Client: How does a nanobody grip a patch of strands and loops that mixes an aromatic ring and acidic side chains with glycines and alanines, which offer little to hold? That is the problem on this Cyanovirin-N domain-containing protein from leotiomyceta.

The target sequence is: MYASKIVASLGLFLGLATATVNVGKDSAGDTVAWIGGESECTNVFIAGNGANPCGINFTLNNGVTFQLVGCGGAGLSLDNGDGSFNSNCQFGEQNLQCGIQQQWSCF

The starting nanobody is: DVQLVESGGGLVQAGGSLRLSCAASGFTGRIIYMYWGRQAPGKGREWVSGIYWDSGSTYYASSVKGRFTISRDNAKNTLYLQMNNLKPEDTALYYCATVAPVSSGSGVRRKYWGQGTQVTVSS

This is the structural model for those sequences.
């Protein structure tokens, strides 16, 4: 009698839907990231104010590691911790709670 | 538990100097980055200066560059801010903050803050 729990999860989890990774600045001007759909107040640190945030491994609260690529260029993208491509990022500024300004959404 | 204790604040005349200290303790992992922020009465928090713990690379807000110097003592886990040529607009509660892993072996990095030390610059 276990069949019903599995079906809904498998349909969405064929690697086609990954959690969105949001990137922005906190109130100190540090570059931070958080999982889309979760509170931006749970953000994690990438780089200090003024430092280049690209090429730095950062681990989100779900335990998954990424790095940013393309800082200062025409577009930002997200690599997995092993250096393989994960997703492109879309620019979009929005002021959020906890002093966070979202700047990018990577999906 | 992580603790950050600021000291060295006080009342000083414009043009004067102060040296702030921030003692850090209770970390389960290595400090990555520390910074000074300040909050003036009725205003939001302003980042002042930051330093990467291992490399010693430093960064400054434009409003303090050339007047303030951030430094650290890795052996004592202590952050410093030398503030010279102080102006009335530097009056604020100065607090230190640190970025460290949430636990040993964790890649998740979070910020911790101290309570602050008051700096008042009279004209």
């Amino acid at each position: 009698m276990y069949a019903s729990k599995i079906v809904a999860s498998l349909g969405l989890f064929l690697g086609l839907a990954t959690a969105t990774v949001n990137v922005g600045k906190d109130s100190a001007g540090d570059t931070v990231a958080w999982i889309g759909g979760e509170s931006e107040c749970t953000n994690v640190f990438i780089a200090g104010n003024g430092a280049n945030p690209c090429g730095i491994n950062f681990t989100l609260n779900n335990g998954v590691t990424f790095q940013l690529v393309g800082c200062g260029g025409a577009g930002l993208s997200l690599d997995n911790g092993d250096g393989s491509f994960n997703s492109n990022c879309q620019f979009g500024e929005q002021n959020l709670q906890c002093g966070i300004q979202q700047q990018w959404s990577c999906f | 538990d992580v603790q950050l204790v600021e000291s060295g604040g006080g009342l000083v005349q414009a043009g004067g100097s102060l040296r702030l200290s921030c003692a850090a303790s209770g970390f389960t992992g290595r400090i990555i980055y520390m910074y000074w922020g300040r909050q003036a009465p009725g205003k939001g928090r302003e980042w002042v200066s930051g330093i990467y713990w291992d490399s010693g690379s430093t960064y400054y807000a434009s409003s303090v560059k050339g007047r303030f110097t951030i430094s650290r003592d890795n052996a004592k886990n202590t952050l410093y801010l030398q503030m010279n040529n102080l102006k009335p607009e530097d009056t604020a509660l100065y607090y230190c903050a640190t970025v460290a892993p949430v636990s040993s072996g964790s890649g998740v990095r979070r910020k911790y803050w101290g309570q602050g030390t008051q700096v008042t610059v009279s004209s």

Consultant: Each part of such a patch invites different chemistry, so we can take the mutations in turn and compare every mutant with the running best. Both the structures and the effects on binding are computed, with nothing measured. Numbering is sequential along each chain and follows no antibody scheme.

Client: What does Y33Q do in the binder's CDR1?

Consultant: It is predicted to be severely damaging. Binder Tyr33 rests against target Phe45 and Gly48, and with glutamine there is no reliable model of the complex. A flexible amide is probably a poor substitute for a broad, flat ring on that surface.

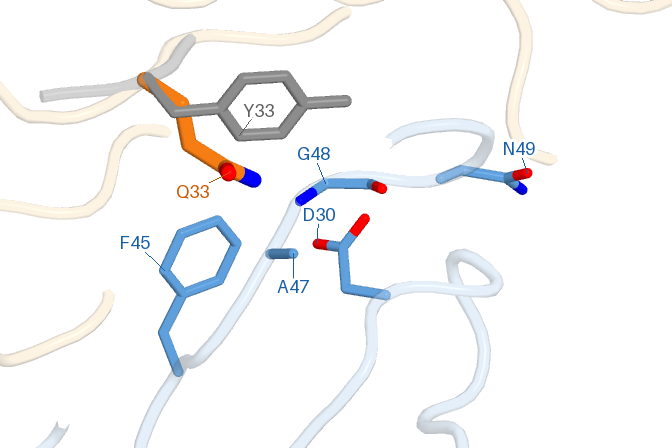
Y33Q is laid onto the earlier pose, with the old side chain gray, the new one orange and target residues, including Phe45 and Gly48, blue. Dashes in these pictures mark polar contacts in a single prediction; the description keeps to bonds found in a majority of the models.

Client: How about Y52L in CDR2 together with R110N in CDR3?

Consultant: That pair underperforms badly in silico. Binder Tyr52 hydrogen-bonds to the backbone of target Gly48 and touches Ala51, while binder Arg110 hydrogen-bonds to target Asn61. Leucine has no hydroxyl and asparagine has less reach, so either could explain why the mutant cannot be placed with confidence.

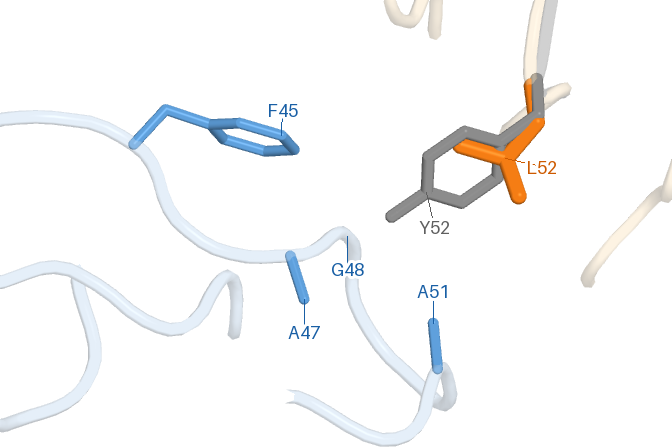
Y52L is overlaid on the earlier pose beside target Gly48 and Ala51.

Client: And K111N, also in CDR3?

Consultant: The predicted damage is large. Binder Lys111 forms salt bridges with target Asp26 and Asp30, whereas the mutant finds no dependable pose. Two neighboring carboxylates likely need a positive partner, and asparagine is both neutral and shorter.

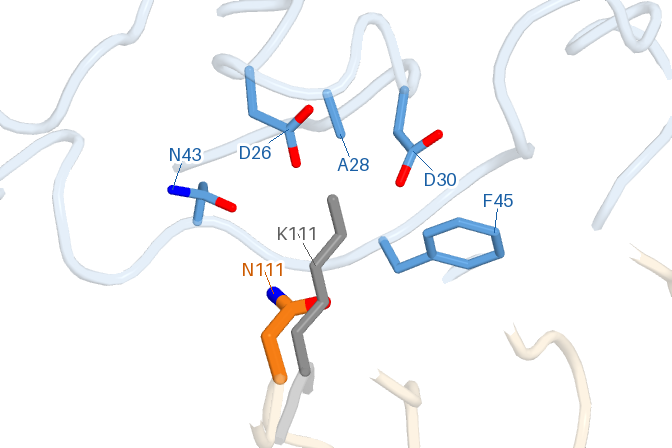
K111N is set on the earlier pose near target Asp26 and Asp30.

Client: What if CDR3 takes two serines, G107S and V108S?

Consultant: The mutant underperforms by a wide margin in silico. Binder Val108 leans on target Thr59, which binder Gly107 only grazes, and the serines leave the docking uncertain. Lost nonpolar surface or altered loop flexibility could be responsible.

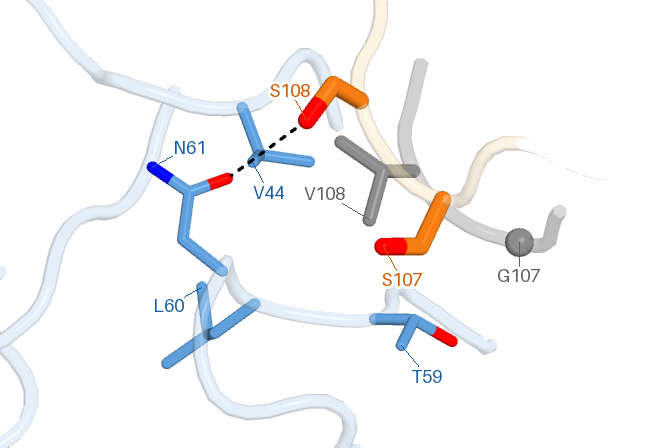
G107S and V108S appear with target Val44, Thr59, Leu60 and Asn61.

Client: What happens with a small side chain in CDR1, Y33A?

Consultant: It is predicted to be highly damaging. No trustworthy complex emerges, plausibly because a methyl group cannot cover target Phe45 and Gly48 as the tyrosine ring does.

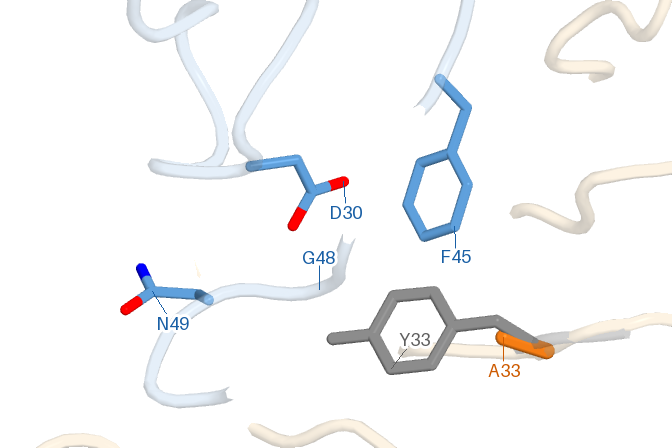
Y33A is superimposed on the earlier pose by target Phe45 and Gly48.

Client: How do the aromatic mutations Y52W and R110Y fare together?

Consultant: They underperform heavily in silico, with no convincing pose. Tryptophan cannot put a donor where binder Tyr52 holds its hydroxyl toward target Gly48, and tyrosine may not reproduce the bond from binder Arg110 to target Asn61. The blame cannot be divided, and the starting design remains the running best.

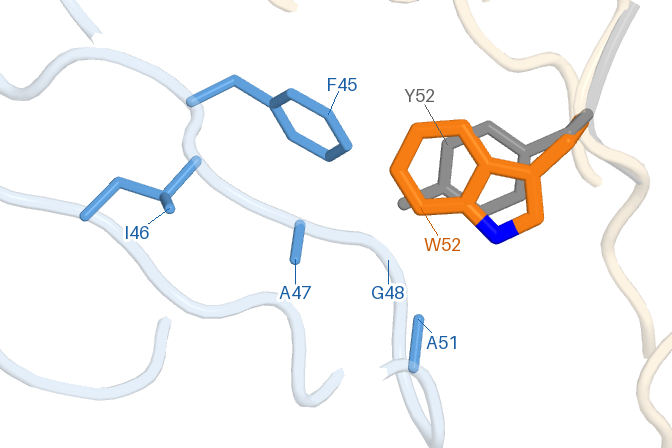
Y52W is laid onto the earlier pose near target Ala47, Gly48 and Ala51.

Client: What about A100L with V108I, both in CDR3?

Consultant: This mutant outperforms the start in silico and becomes the running best. Where valine meets only target Thr59, binder Ile108 also reaches target Leu60, so its extra carbon plausibly extends a nonpolar contact. Binder position 100 has no consistent target contact as alanine or leucine, but it could influence the loop, so the credit stays with the pair.

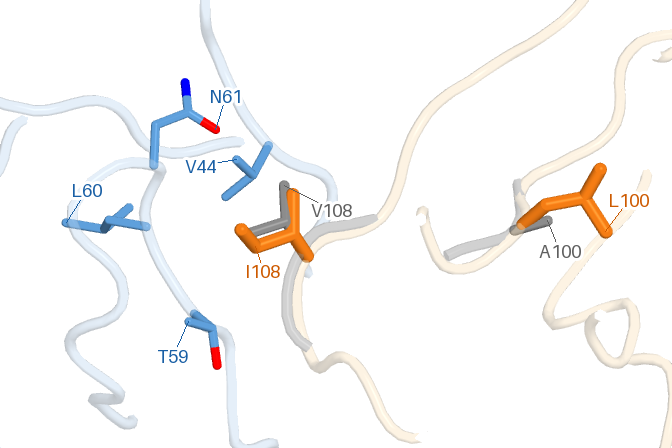
A100L and V108I are shown with target Val44, Thr59, Leu60 and Asn61.

Client: On that background, what do I108D and K111L do?

Consultant: They are predicted to be very damaging, and the complex is no longer modelled reliably. Aspartate puts a charge where binder Ile108 nestles against target Thr59 and Leu60. Leucine removes the charge that pairs with target Asp26 and Asp30. Either mismatch might be enough.

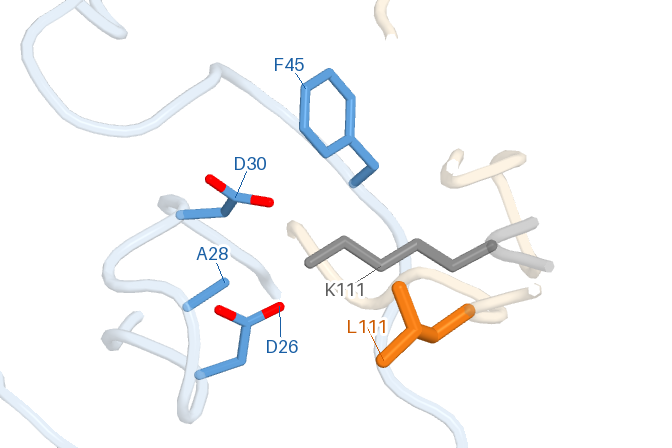
K111L is overlaid on the earlier pose near target Asp26 and Asp30.

Client: And Y59N in CDR2?

Consultant: It underperforms sharply in silico. Binder Tyr59 lies across target Gly50 and Ala51, but asparagine merely brushes target Asn49 and Gly50, and the nanobody shifts position. Small residues leave a loop's backbone exposed, and a ring seems better suited to covering it than a short amide.

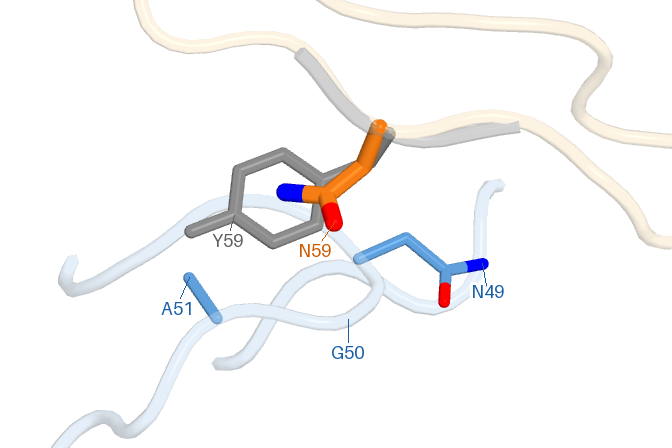
Y59N is shown beside target Asn49, Gly50 and Ala51.

Client: What does a ring do in CDR3, with I108F?

Consultant: Severe damage is predicted. The fit of binder Ile108 against target Thr59 and Leu60 gives way to an uncertain pose. Since phenylalanine is also hydrophobic, the likely problem is its size or rigid, flat shape.

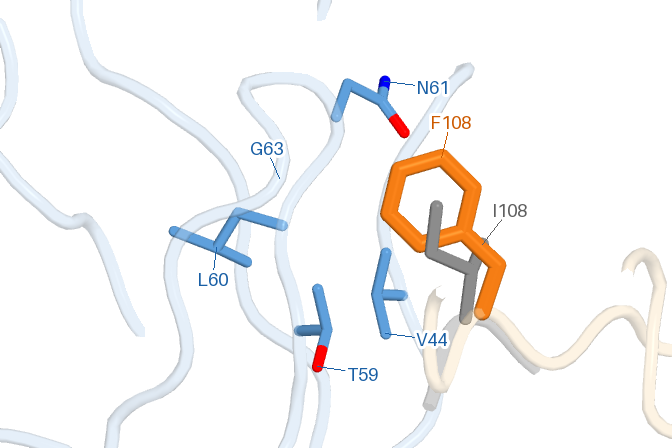
I108F appears with target Val44, Thr59, Leu60 and Asn61.

Client: How does Y52M do on its own?

Consultant: It greatly underperforms the running best in silico and cannot be docked with confidence. Methionine might still touch target Ala51, but it cannot donate a hydrogen bond to the backbone of target Gly48. This single mutation suggests that binder Tyr52 matters in itself, through its hydroxyl, its ring or both.

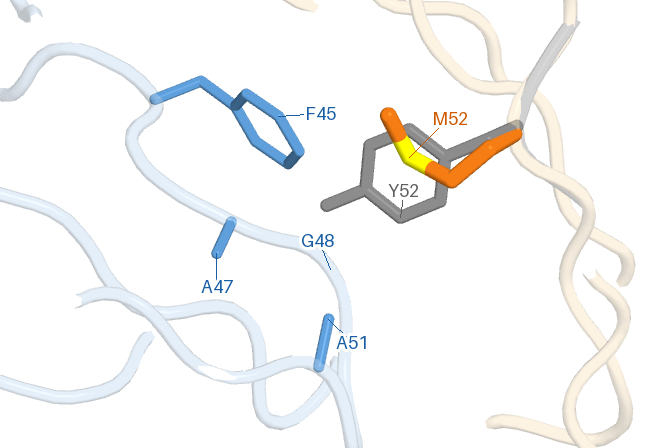
Y52M is set on the earlier pose by target Gly48 and Ala51.

Client: What of Y33F, which removes only a hydroxyl?

Consultant: That is predicted to be strongly damaging. Phenylalanine keeps the ring that meets target Phe45 and Gly48, yet no reliable pose results. The hydroxyl therefore seems important, although binder Tyr33 shows no hydrogen bond to the target, so the contacts do not explain this loss.

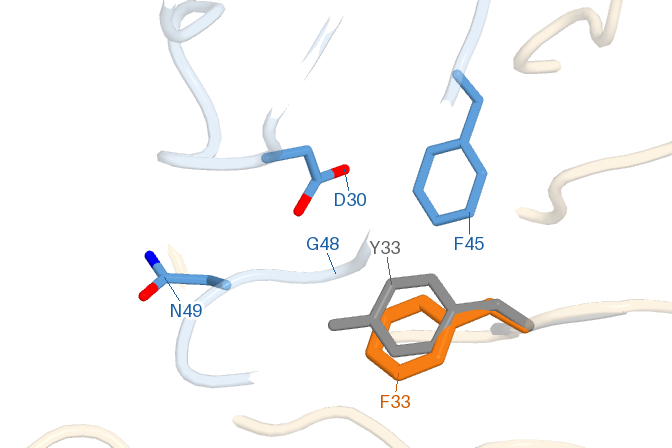
Y33F is superimposed on the earlier pose near target Asp30, Phe45 and Gly48.

Client: And nearby in the binder, Y35L?

Consultant: It is predicted to be advantageous, and it joins the running best. Binder Leu35 touches target Ala28, as the tyrosine does. Elsewhere, binder Arg109 loses its packing against target Phe45 and binder Lys111 its packing against target Asp30, though their polar bonds remain. A smaller residue may sit more comfortably here, but the contacts give no clear reason for the gain.

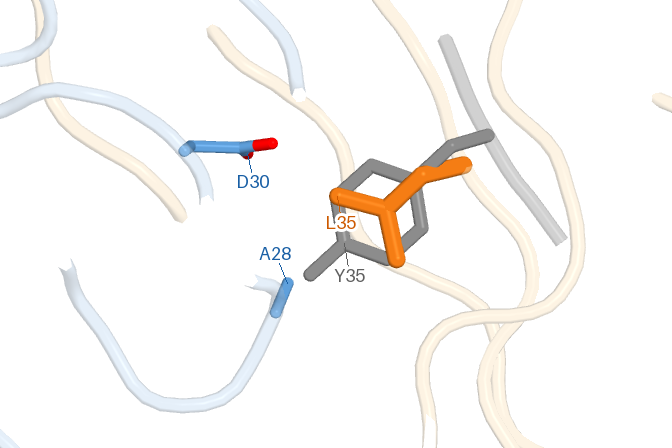
Y35L is shown with target Ala28 and Asp30.

Client: What comes of G107L in CDR3?

Consultant: The mutant outperforms the running best in silico and replaces it. Glycine hardly reaches target Thr59, whereas binder Leu107 settles against it, and binder Ile108 gains contact with target Asn61. The added side chain probably helps seat this stretch of the loop on the target strand.

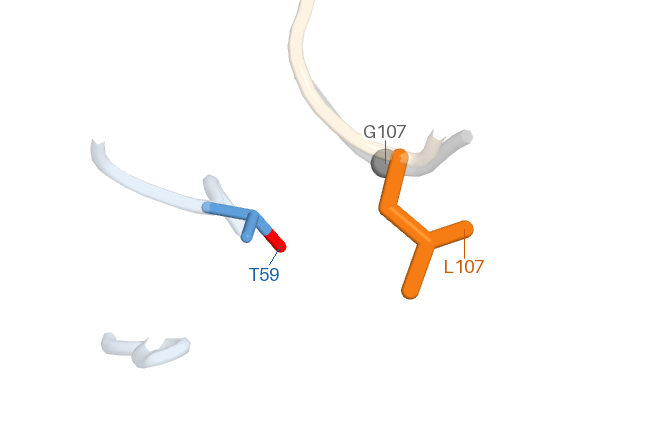
G107L is shown next to target Thr59.

Client: How about combining Y33R and I108N?

Consultant: The combination is predicted to be deeply damaging, leaving no credible pose. Arginine replaces the ring against target Phe45 and Gly48 with a charged chain. Asparagine puts an amide where isoleucine meets target Thr59, Leu60 and Asn61. Both binder positions are sensitive to single mutations, so both may contribute.

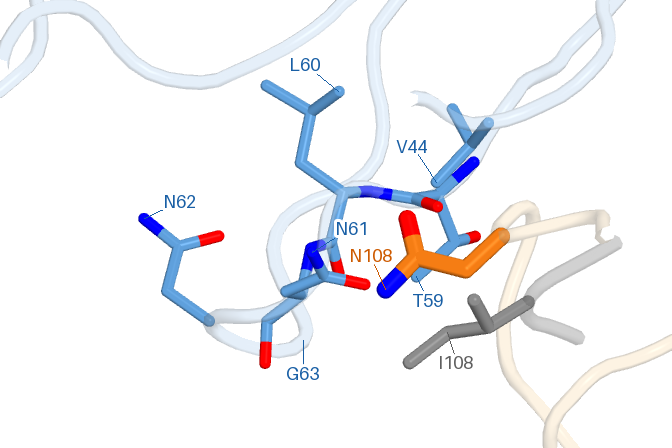
I108N is laid onto the earlier pose near target Thr59, Leu60 and Asn61.

Client: What do L107P and R110K do together?

Consultant: They are predicted to be advantageous, and both are carried forward. Binder Pro107 keeps leucine's contact with target Thr59. Binder Lys110 hydrogen-bonds to target Asn61, as arginine does, and also lies against target Val44. Proline may stiffen the loop and lysine may fit more closely, but neither effect is isolated.

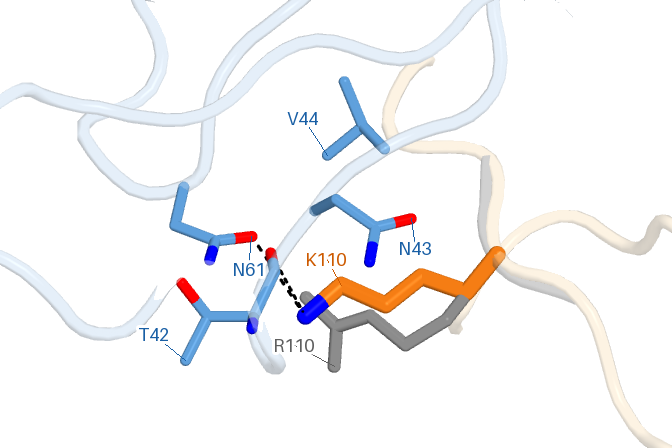
R110K appears with target Thr42, Asn43, Val44 and Asn61.

Client: And K110S at that same binder position?

Consultant: It underperforms markedly in silico. Serine makes no lasting contact, so the links to target Val44 and Asn61 disappear, and binder Ile108 also loses touch with Asn61. Serine can form hydrogen bonds, but it is presumably too short to make this one.

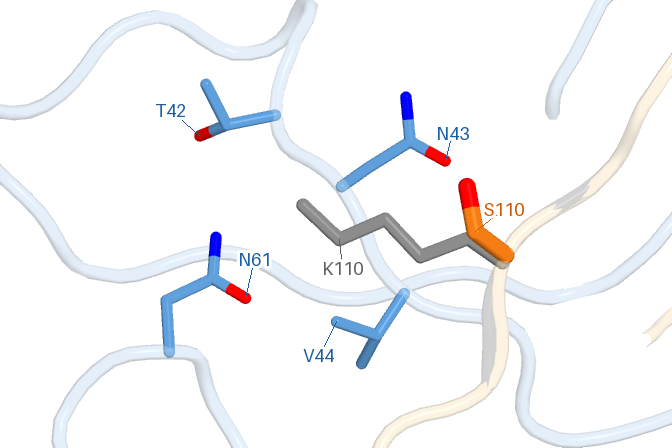
K110S is shown near target Val44 and Asn61.

Client: What does V99F do at the start of CDR3?

Consultant: The prediction is that it is very damaging. Binder Val99 sits against target Phe45, and the mutant has no dependable placement. Two phenyl rings can pair well, but a space that suits valine may have no room for one.

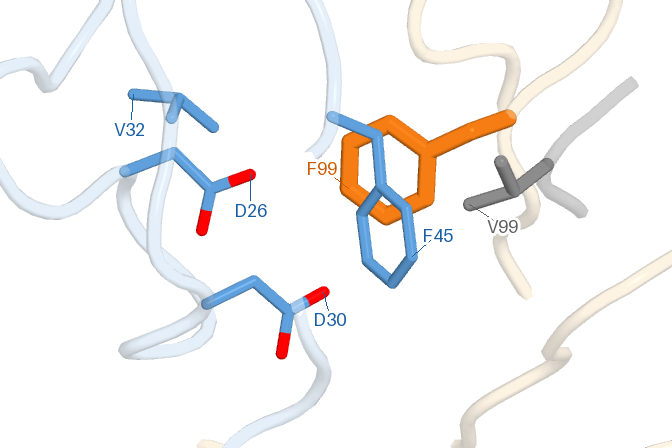
V99F is overlaid on the earlier pose near target Asp30, Val32 and Phe45.

Client: Which design comes out best overall?

Consultant: The one carrying Y35L, A100L, G107P, V108I and R110K relative to the start, which it far outperforms in silico. Its interface is predicted with confidence.

Its sequence is: DVQLVESGGGLVQAGGSLRLSCAASGFTGRIIYMLWGRQAPGKGREWVSGIYWDSGSTYYASSVKGRFTISRDNAKNTLYLQMNNLKPEDTALYYCATVLPVSSGSPIRKKYWGQGTQVTVSS

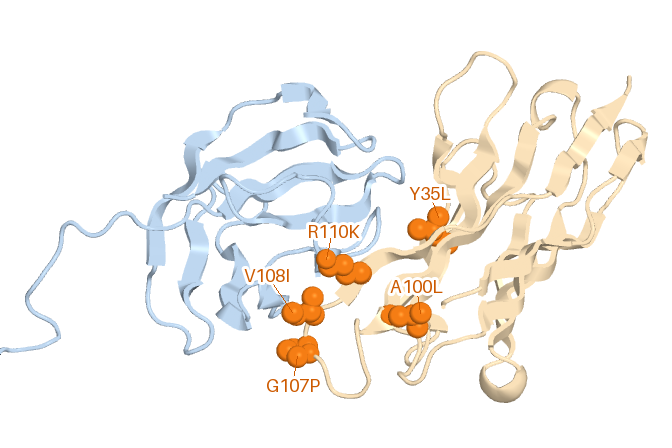
The whole final complex shows the target in pale blue and the binder in pale orange, with side chains that differ from the start as orange spheres.

Client: So what does this target want from a binder?

Consultant: The predictions favor tyrosines at binder positions 33, 52 and 59, covering target Phe45 and the small residues Gly48, Gly50 and Ala51. In CDR3 they favor a compact Val99 against target Phe45, proline or leucine at 107 against target Thr59, and a branched aliphatic Ile108 along target Thr59 to Asn61. They also favor a long hydrogen-bond donor at binder position 110 for target Asn61, and a positive Lys111 for target Asp26 and Asp30. In CDR1, leucine is preferred to tyrosine at position 35, beside target Ala28.

The modelled interface also includes a backbone hydrogen bond from binder Arg109 to target Phe45, with framework Trp47 against target Ala28 and Asn49 and framework Arg45 against target Ser27, though no mutant tests these.

The predictions argue against replacing the three tyrosines, even with phenylalanine at binder position 33. They also disfavor phenylalanine at 99 or 108, a short side chain at 110 and a neutral one at 111. Polar residues at 108 look unfavorable too, although that evidence comes only from double mutants.